Tuning a minibinder against the insect protein ACYPI004069

The starting design is a 77-residue minibinder with three helices and a short strand. The strand pairs with a strand near the N-terminus of the target, ACYPI004069 from Neoptera, while the first and third helices rest against the target's helical surface.

Target sequence: MADQQQYFLKWNDYQSNMVSSFKHLRNEKSFTDVTLACEGQTCKAHKMVLSACSPYFKALLEENPSKHPIIILKDVPFSHLQSILEFMYAGEVNISQEQLPAFLKTADRLKVKGLAEAPQTIKKD

Starting binder: SREEYVRFFSALFRRQSFTIRAKHGPVTPEDRERIESALFERMSPAFIRLMESGEFTIGRLLRALKRAFDEVAREFQ

Here is the predicted structure of the unmutated complex.
């Protein structure tokens, strides 16, 4: 019998804790390094999240390597931008059935990965 | 940069909760630190690989990190 100590490890509530951690970092603007603007409104985000989730943002950020760029999105409803960010950071988003086609069109223009997949990533109100 | 990825993952990691129980006796602070360091060293590269892949979703992140976590958990059993 080995005398070496053995341990049991459990990662508590890891799914919910990871999602809340991403939301926390976004909401406190911790490490935020990019501003997105549309319809006269702005929000802050992380370059690494935008780039990881969207080849469109990846290309823009690579072409404009300033420390804190401002990306102005023409013809993007601010509500769509907010919902896209919610999806990128939380992995799911609530969209009404009425608004879903327009939202998906915006997400497609921004090349948001994972949004056109199974309905479980988009939750109906 | 990789340094930015490490800083970002460190912030996520510090918000996670791990239960550690020893088969015999109490878990010392030294053992907890050693185990948490092993978790970080395994999970951080998995995070970085996924972020650099261009195929990031939270679901993919959780699966990659859980796999890394399980590998470390088996090493300490």
């Amino acid at each position: 019998m080995a005398d070496q100590q053995q341990y049991f490890l459990k990662w508590n509530d890891y799914q919910s804790n990871m999602v809340s951690s991403f939301k926390h970092l976004r909401n406190e603007k911790s490490f935020t390094d990019v501003t997105l603007a549309c319809e006269g409104q702005t929000c802050k985000a992380h370059k690494m999240v935008l780039s990881a989730c969207s080849p469109y943002f990846k290309a823009l950020l690579e072409e404009n390597p300033s420390k804190h760029p401002i990306i102005i999105l023409k013809d993007v409803p601010f509500s769509h931008l907010q919902s896209i960010l919610e999806f990128m950071y939380a992995g799911e988003v609530n969209i009404s059935q009425e608004q879903l086609p327009a939202f998906l069109k915006t997400a497609d223009r921004l090349k948001v990965k994972g949004l056109a997949e199974a309905p479980q990533t988009i939750k109906k109100d | 940069s990789r340094e930015e990825y490490v800083r970002f993952f460190s912030a996520l990691f510090r918000r996670q909760s791990f239960t550690i129980r020893a088969k015999h006796g109490p878990v010392t602070p030294e053992d907890r630190e050693r185990i948490e360091s092993a978790l970080f060293e395994r999970m951080s590269p998995a995070f970085i690989r996924l972020m650099e892949s261009g195929e990031f979703t939270i679901g993919r992140l959780l699966r990659a990190l859980k796999r890394a976590f399980d590998e470390v958990a088996r090493e300490f059993q």

The binder's backbone hydrogen-bonds along target Gln6 to Asn12, and its second and third helices cover target Tyr7, Leu9 and Trp11. Next door, binder Phe8, Leu12, Phe56 and Leu61 gather around target Phe22.

All structures here are computed, as is every verdict on whether a swap strengthens, weakens or maintains binding. Each mutant is built on and compared with the baseline, the best design up to that point, and the swaps are always in the binder.

The first mutant changes isoleucine 58 to phenylalanine, leucine 65 to arginine and glutamine 77 to phenylalanine, and is predicted to be strongly deleterious. In the baseline, Ile58 nestles against target Phe22 and Tyr89 to Gly91, Leu65 lies on Trp11, and Gln77 only grazes the target. The mutant cannot be placed with confidence, so there are no new contacts to read. Crowding at 58 or a charge buried at 65 could be responsible.

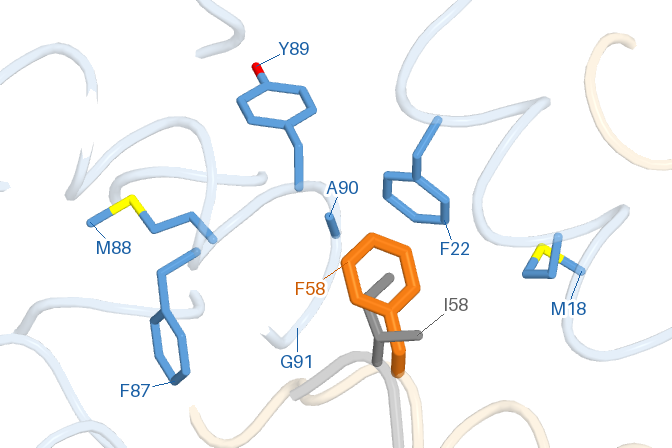
Isoleucine 58 to phenylalanine, with the mutant laid onto the baseline pose near target Phe22 and Tyr89 to Gly91; the old side chain is gray, the new one orange and the target blue. Here and below, any dashes link polar atoms that lie close in one sampled model; the text goes by what most predictions agree on, which may be fewer bonds.

Swapping phenylalanine 18 to valine, lysine 23 to arginine and lysine 66 to arginine is predicted to be neutral, so the baseline stands. The arginines do what the lysines did, one hydrogen-bonding to target Gln6 and the other lying against Tyr14. Val18 gives up most of the packing on target Trp11, which suggests that this ring is dispensable.

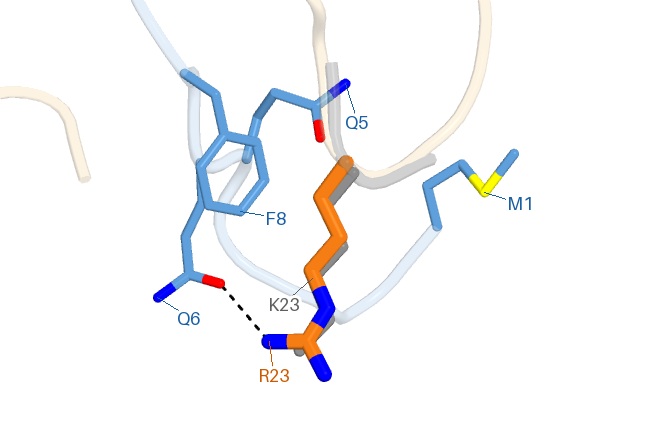
Lysine 23 to arginine, beside target Gln5, Gln6 and Phe8.

Next come phenylalanine 8 to lysine and glycine 54 to methionine, a pair predicted to be strongly deleterious. Binder Phe8 fills a largely hydrophobic patch made by target Phe22, Leu25, His46 and Met48, and the lysine abandons it for Phe31. Met54 reaches target Lys58, but binder Met51 slips off Ala52. Emptying the patch is the likelier cause.

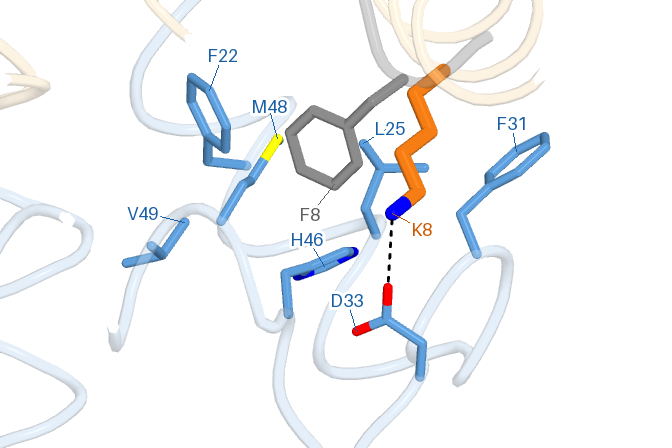
Phenylalanine 8 to lysine, among target Phe22, Leu25, Phe31, His46 and Met48.

Glutamine 16 to lysine with alanine 73 to valine is predicted to be severely deleterious. The baseline's Gln16 hydrogen-bonds to target Trp11 and Ser21, and Ala73 sits against Leu9. No reliable pose emerges for the mutant. Lysine cannot accept a hydrogen bond as an amide can, and branched valine is less comfortable in a helix, so either may contribute.

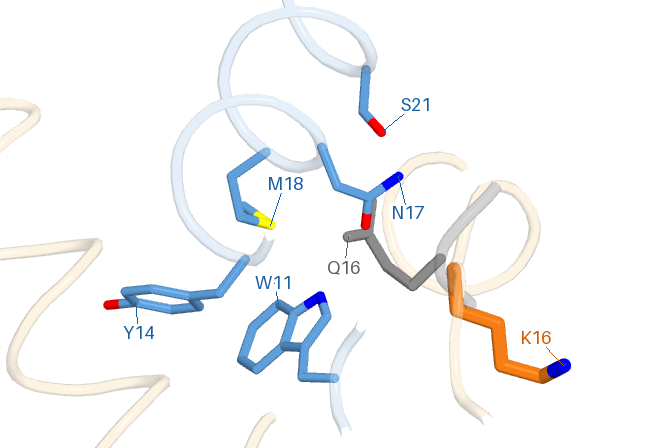
Glutamine 16 to lysine, near target Trp11, Asn17 and Ser21.

The combination of leucine 62 to phenylalanine and leucine 65 to asparagine is predicted to be deleterious. Phe62 keeps target Gln15 and Met18 but loses Tyr14. Asn65 still meets target Trp11, although a small polar amide is probably a poorer cover for the indole than leucine.

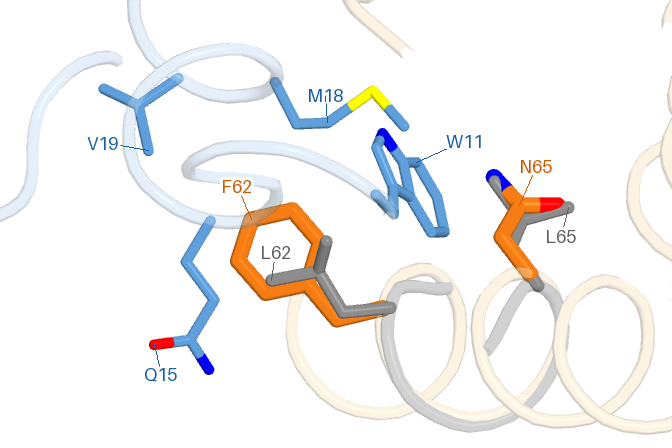
Leucine 62 to phenylalanine and leucine 65 to asparagine, with the old binder laid onto the new pose near target Trp11, Gln15 and Met18.

Changing arginine 21 to glutamate, aspartate 31 to glutamate and isoleucine 58 to methionine is predicted to be beneficial, and this mutant becomes the baseline. Glu21 preserves the backbone pairing with target Phe8, and Glu31 the hydrogen bond to Tyr7. The clearest difference is at Met58, which holds target Phe22 and Ala90 while exchanging Tyr89 and Gly91 for Val19. A flexible, unbranched chain may fit this hollow better, but the three swaps share the credit.

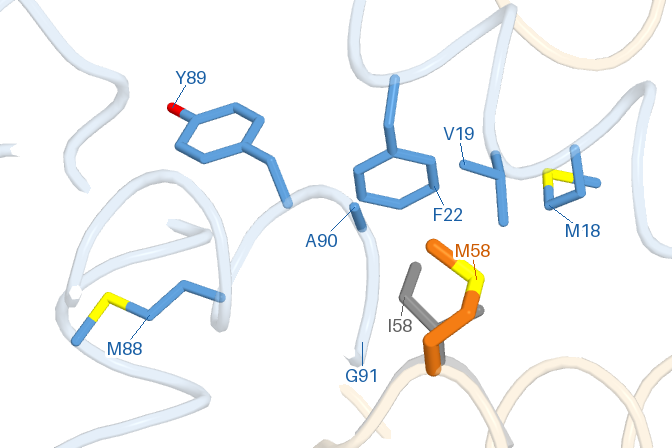
Isoleucine 58 to methionine, among target Val19, Phe22 and Tyr89 to Gly91.

On that baseline, glutamate 4 to aspartate, leucine 12 to phenylalanine and glutamate 55 to leucine are together predicted to be strongly deleterious. Positions 4 and 55 hardly engage the target before or after. Leu12, however, sits among target Met18, Ser21, Phe22 and Leu25. The phenylalanine loses Leu25, and binder Met51 comes away from Val49 and Ala52, as though the larger ring were wedging the surfaces apart.

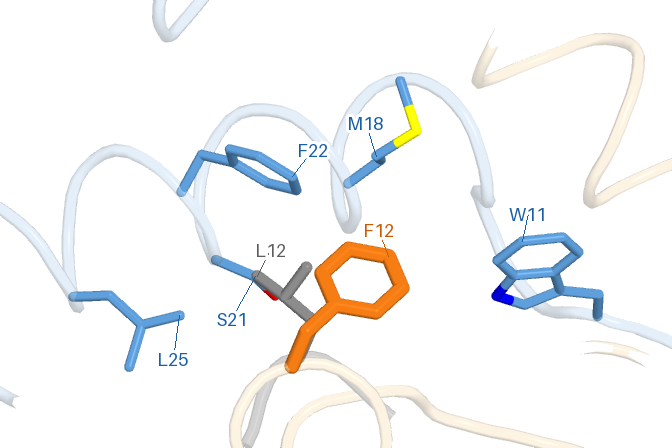
Leucine 12 to phenylalanine, against target Met18, Ser21, Phe22 and Leu25.

Another mutant carries leucine 39 to lysine, glutamate 55 to arginine and phenylalanine 69 to tryptophan. It is predicted to be highly deleterious. Lys39 lets go of target Leu9, Arg55 finds no lasting partner, and Trp69 covers the same Leu9 to Trp11 stretch as the phenylalanine. Binder Met51 again loses Val49 and Ala52. Charge or extra bulk around Leu9 may be disturbing the whole fit.

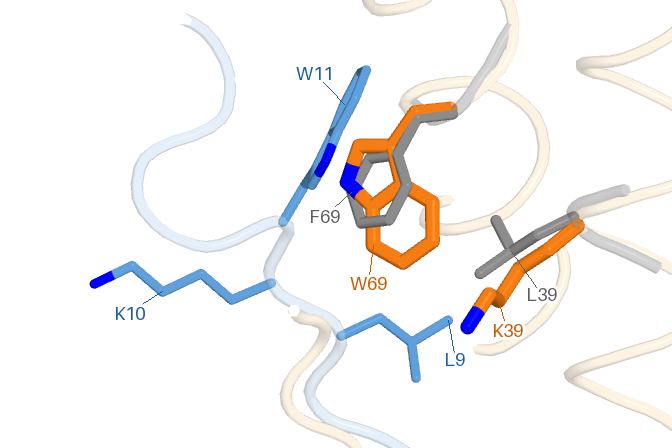
Phenylalanine 69 to tryptophan and leucine 39 to lysine, with the old binder laid onto the new pose beside target Leu9, Lys10 and Trp11.

Serine 17 to aspartate plus leucine 62 to isoleucine is predicted to be neutral, and neither is retained. Asp17 keeps the backbone pairing with target Asn12, but its side chain rests against that residue without the serine's hydrogen bond. Ile62 touches target Tyr14, Gln15 and Met18 just as leucine does.

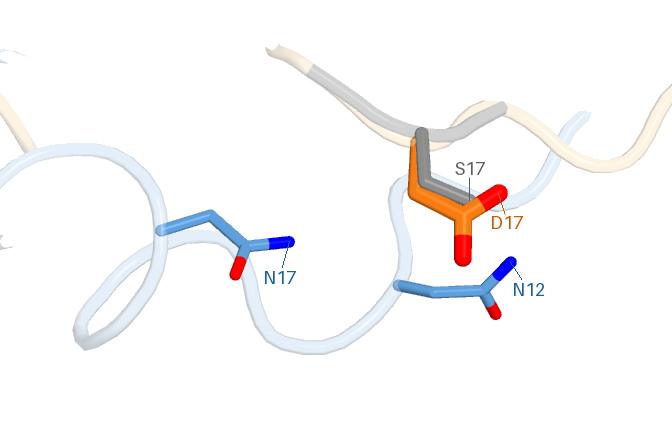
Serine 17 to aspartate, near target Asn12 and Asn17.

Pairing glutamate 4 to proline with serine 17 to aspartate is predicted to be beneficial, and both swaps enter the baseline. This time Asp17 both lies against target Asn12 and hydrogen-bonds to it, on top of the backbone pairing. Pro4, like the glutamate, only brushes target Met48, though it may steady the start of the first helix. The contacts cannot settle which swap matters more.

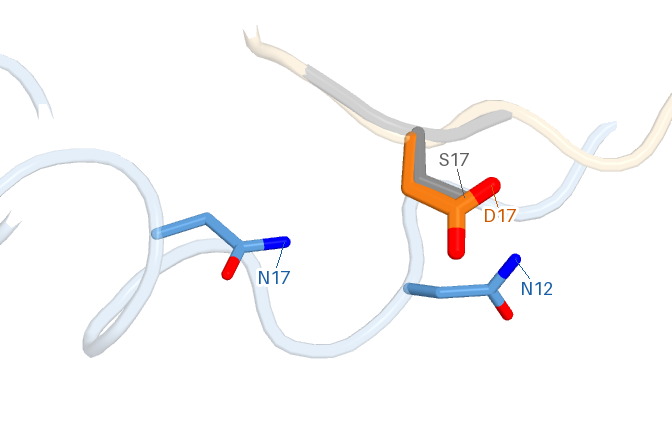
Serine 17 to aspartate in the mutant with proline 4, beside target Asn12 and Asn17.

With methionine 43 to phenylalanine and leucine 62 to arginine, the change is predicted to be deleterious. Phe43 stays on target Trp11. Arg62 gains a hydrogen bond to the backbone of target Gln15 but leaves Tyr14, as phenylalanine did. Elsewhere, binder Leu12 loses Met18, and the baseline's salt bridge from binder Lys23 to target Asp3 disappears. The new hydrogen bond apparently does not repay the losses.

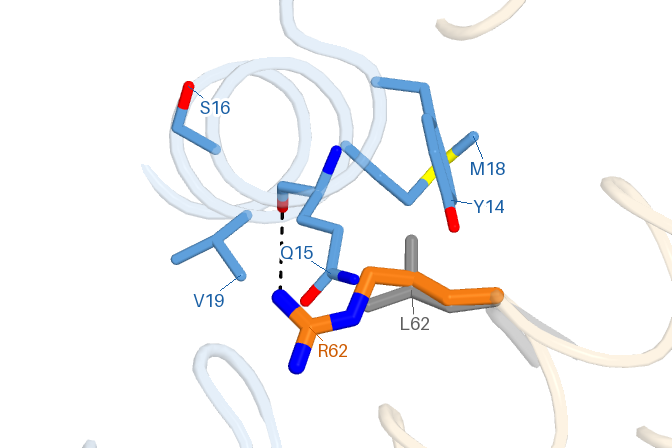
Leucine 62 to arginine, near target Tyr14, Gln15 and Met18.

The mutant with phenylalanine 18 to histidine and phenylalanine 56 to tyrosine is predicted to be deleterious. His18 still meets target Trp11. Tyr56 remains on target Ala52 and Cys53 but loses Phe22 and the backbone pairing with Ala52, while binder Met58 leaves Ala90. I suspect this nonpolar pocket has no good place for a hydroxyl.

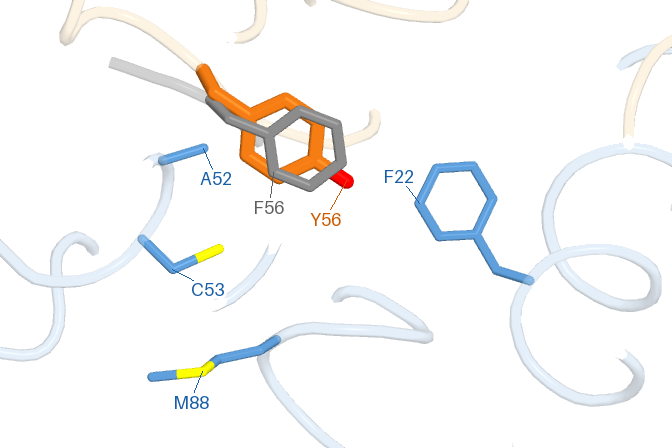
Phenylalanine 56 to tyrosine, among target Phe22, Ala52, Cys53 and Met88.

Three swaps, glutamine 16 to threonine, leucine 62 to histidine and alanine 73 to tryptophan, are jointly predicted to be strongly deleterious. Thr16 touches target Trp11 but forms neither of the glutamine's hydrogen bonds. His62 keeps the leucine's neighbors and adds a bond to the Gln15 backbone, and Trp73 extends from target Leu9 to Phe8. The loss at 16 is the most visible damage, though added contacts need not be comfortable ones.

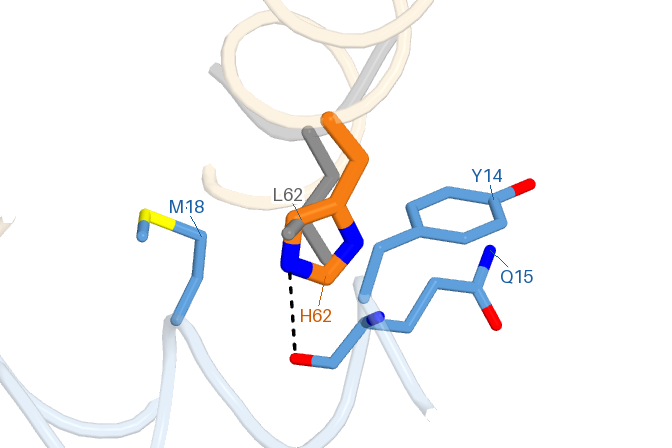
Leucine 62 to histidine, against target Tyr14, Gln15 and Met18.

Taking phenylalanine 8 to leucine, glutamine 16 to isoleucine and arginine 34 to histidine is predicted to be severely deleterious. Of its old patch, position 8 retains only target Met48. Ile16 lies on target Trp11 and Met18 but has no polar group to offer, and binder Arg15 also loses its bond to Ser21. His34 no longer reaches target Tyr7. Each swap removes something, so the blame cannot be divided.

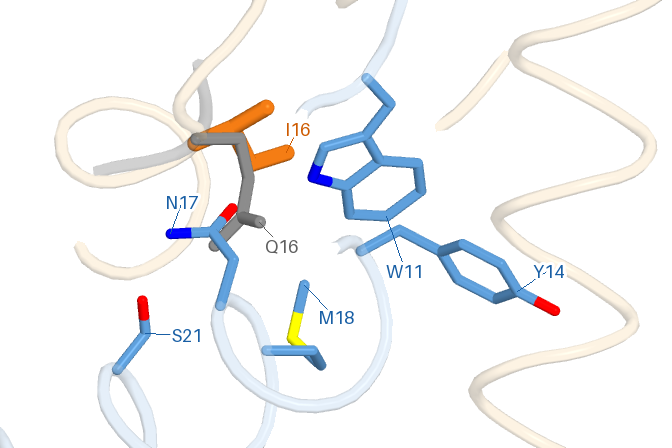
Glutamine 16 to isoleucine, near target Trp11, Met18 and Ser21.

Glutamine 16 to leucine, phenylalanine 56 to valine and valine 72 to leucine make a mutant predicted to be strongly deleterious. Leu16 touches target Trp11 without bonding to it, and Ser21 again loses both its binder partners, Gln16 and Arg15. Val56 keeps the backbone pairing with target Ala52 but falls short of Phe22 and Cys53. Position 72 is marginal to the interface either way.

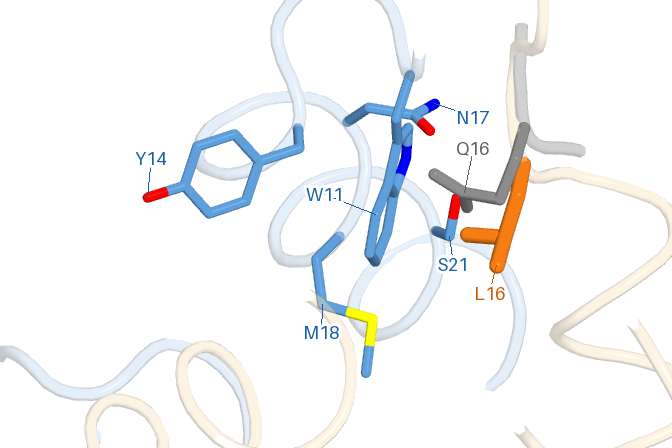
Glutamine 16 to leucine, near target Trp11, Asn17 and Ser21.

When glutamine 16 goes to asparagine and phenylalanine 18 to serine, the result is predicted to be highly deleterious. Asn16 lies against target Tyr14 and Asn17, bonding to neither Trp11 nor Ser21. Ser18 loses steady contact, and binder Asp17 loses its hydrogen bonds to Asn12. Asparagine has the same amide as glutamine but is one carbon shorter, so reach seems to matter along with chemistry.

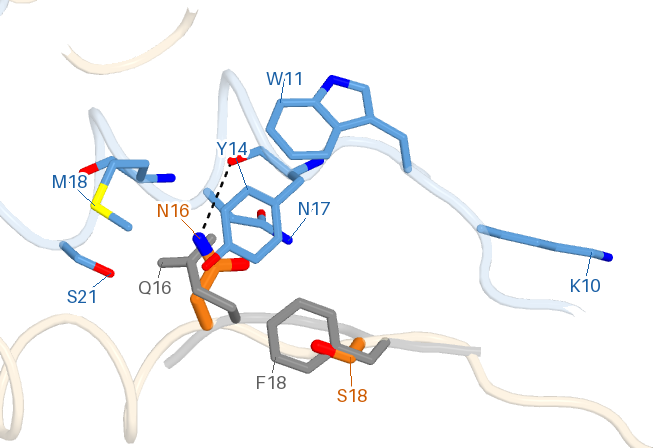
Glutamine 16 to asparagine and phenylalanine 18 to serine, around target Trp11, Tyr14, Asn17 and Ser21.

Glycine 59 to lysine alongside leucine 62 to isoleucine is predicted to be neutral, leaving the baseline in place. Lys59 makes a new peripheral contact with target Thr121, and Ile62 again reproduces the leucine's packing. The salt bridge from binder Lys23 to target Asp3 vanishes with no clear penalty, so it is probably a minor contributor.

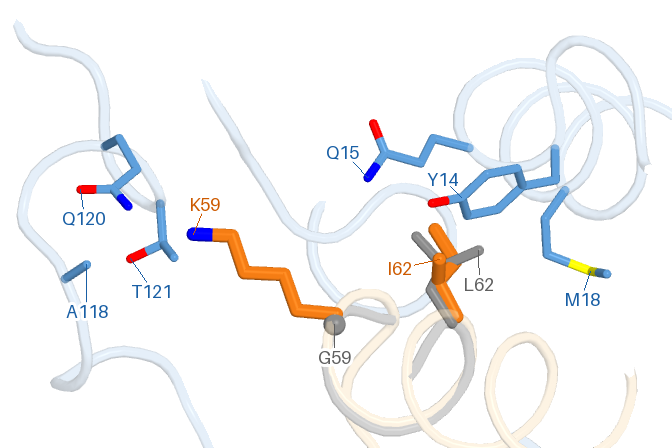
Leucine 62 to isoleucine and glycine 59 to lysine, near target Tyr14, Gln15, Met18 and Thr121.

The best design overall therefore carries Pro4, Asp17, Glu21, Glu31 and Met58. Together these swaps are predicted to be strongly beneficial relative to the start, and the interface is modelled with confidence.

Final binder: SREPYVRFFSALFRRQDFTIEAKHGPVTPEERERIESALFERMSPAFIRLMESGEFTMGRLLRALKRAFDEVAREFQ

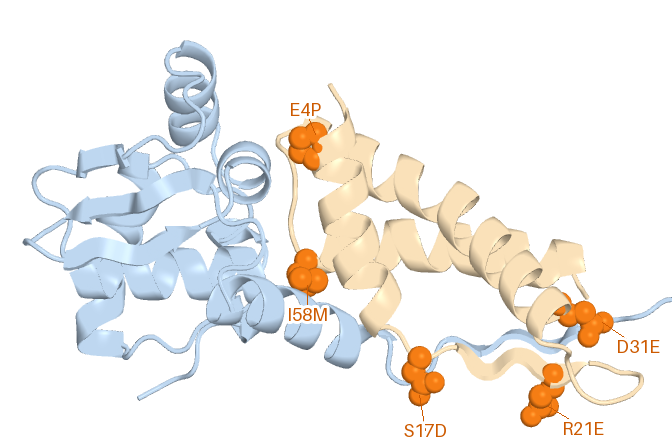
The final complex, with the target pale blue, the binder pale orange and the side chains that differ from the start as orange spheres.

What the predictions favor on this target is a paired strand beside a closely fitted hydrophobic patch, with the caveat that no swap was tested alone. Along the strand, they favor intact backbone pairing, nonpolar cover for target Leu9 and Trp11 from binder Leu39, Leu65 and Phe69, and hydrogen bonds to target Tyr7 and Asn12. Around target Phe22, they favor phenylalanine at binder positions 8 and 56, leucine at 12 and methionine at 58, with leucine or isoleucine at 62 against Tyr14 and Met18. Between the two regions, binder Gln16 links target Trp11 to Ser21, and every mutant replacing it is predicted to be strongly deleterious.

Modest swaps at binder positions 18, 23, 59 and 66 appear tolerated. The things to avoid are charge or polarity in the hydrophobic seats, smaller side chains at 8 and 56, extra bulk at 12, 69 and 73, and anything at 16 that gives up the glutamine's hydrogen bonds.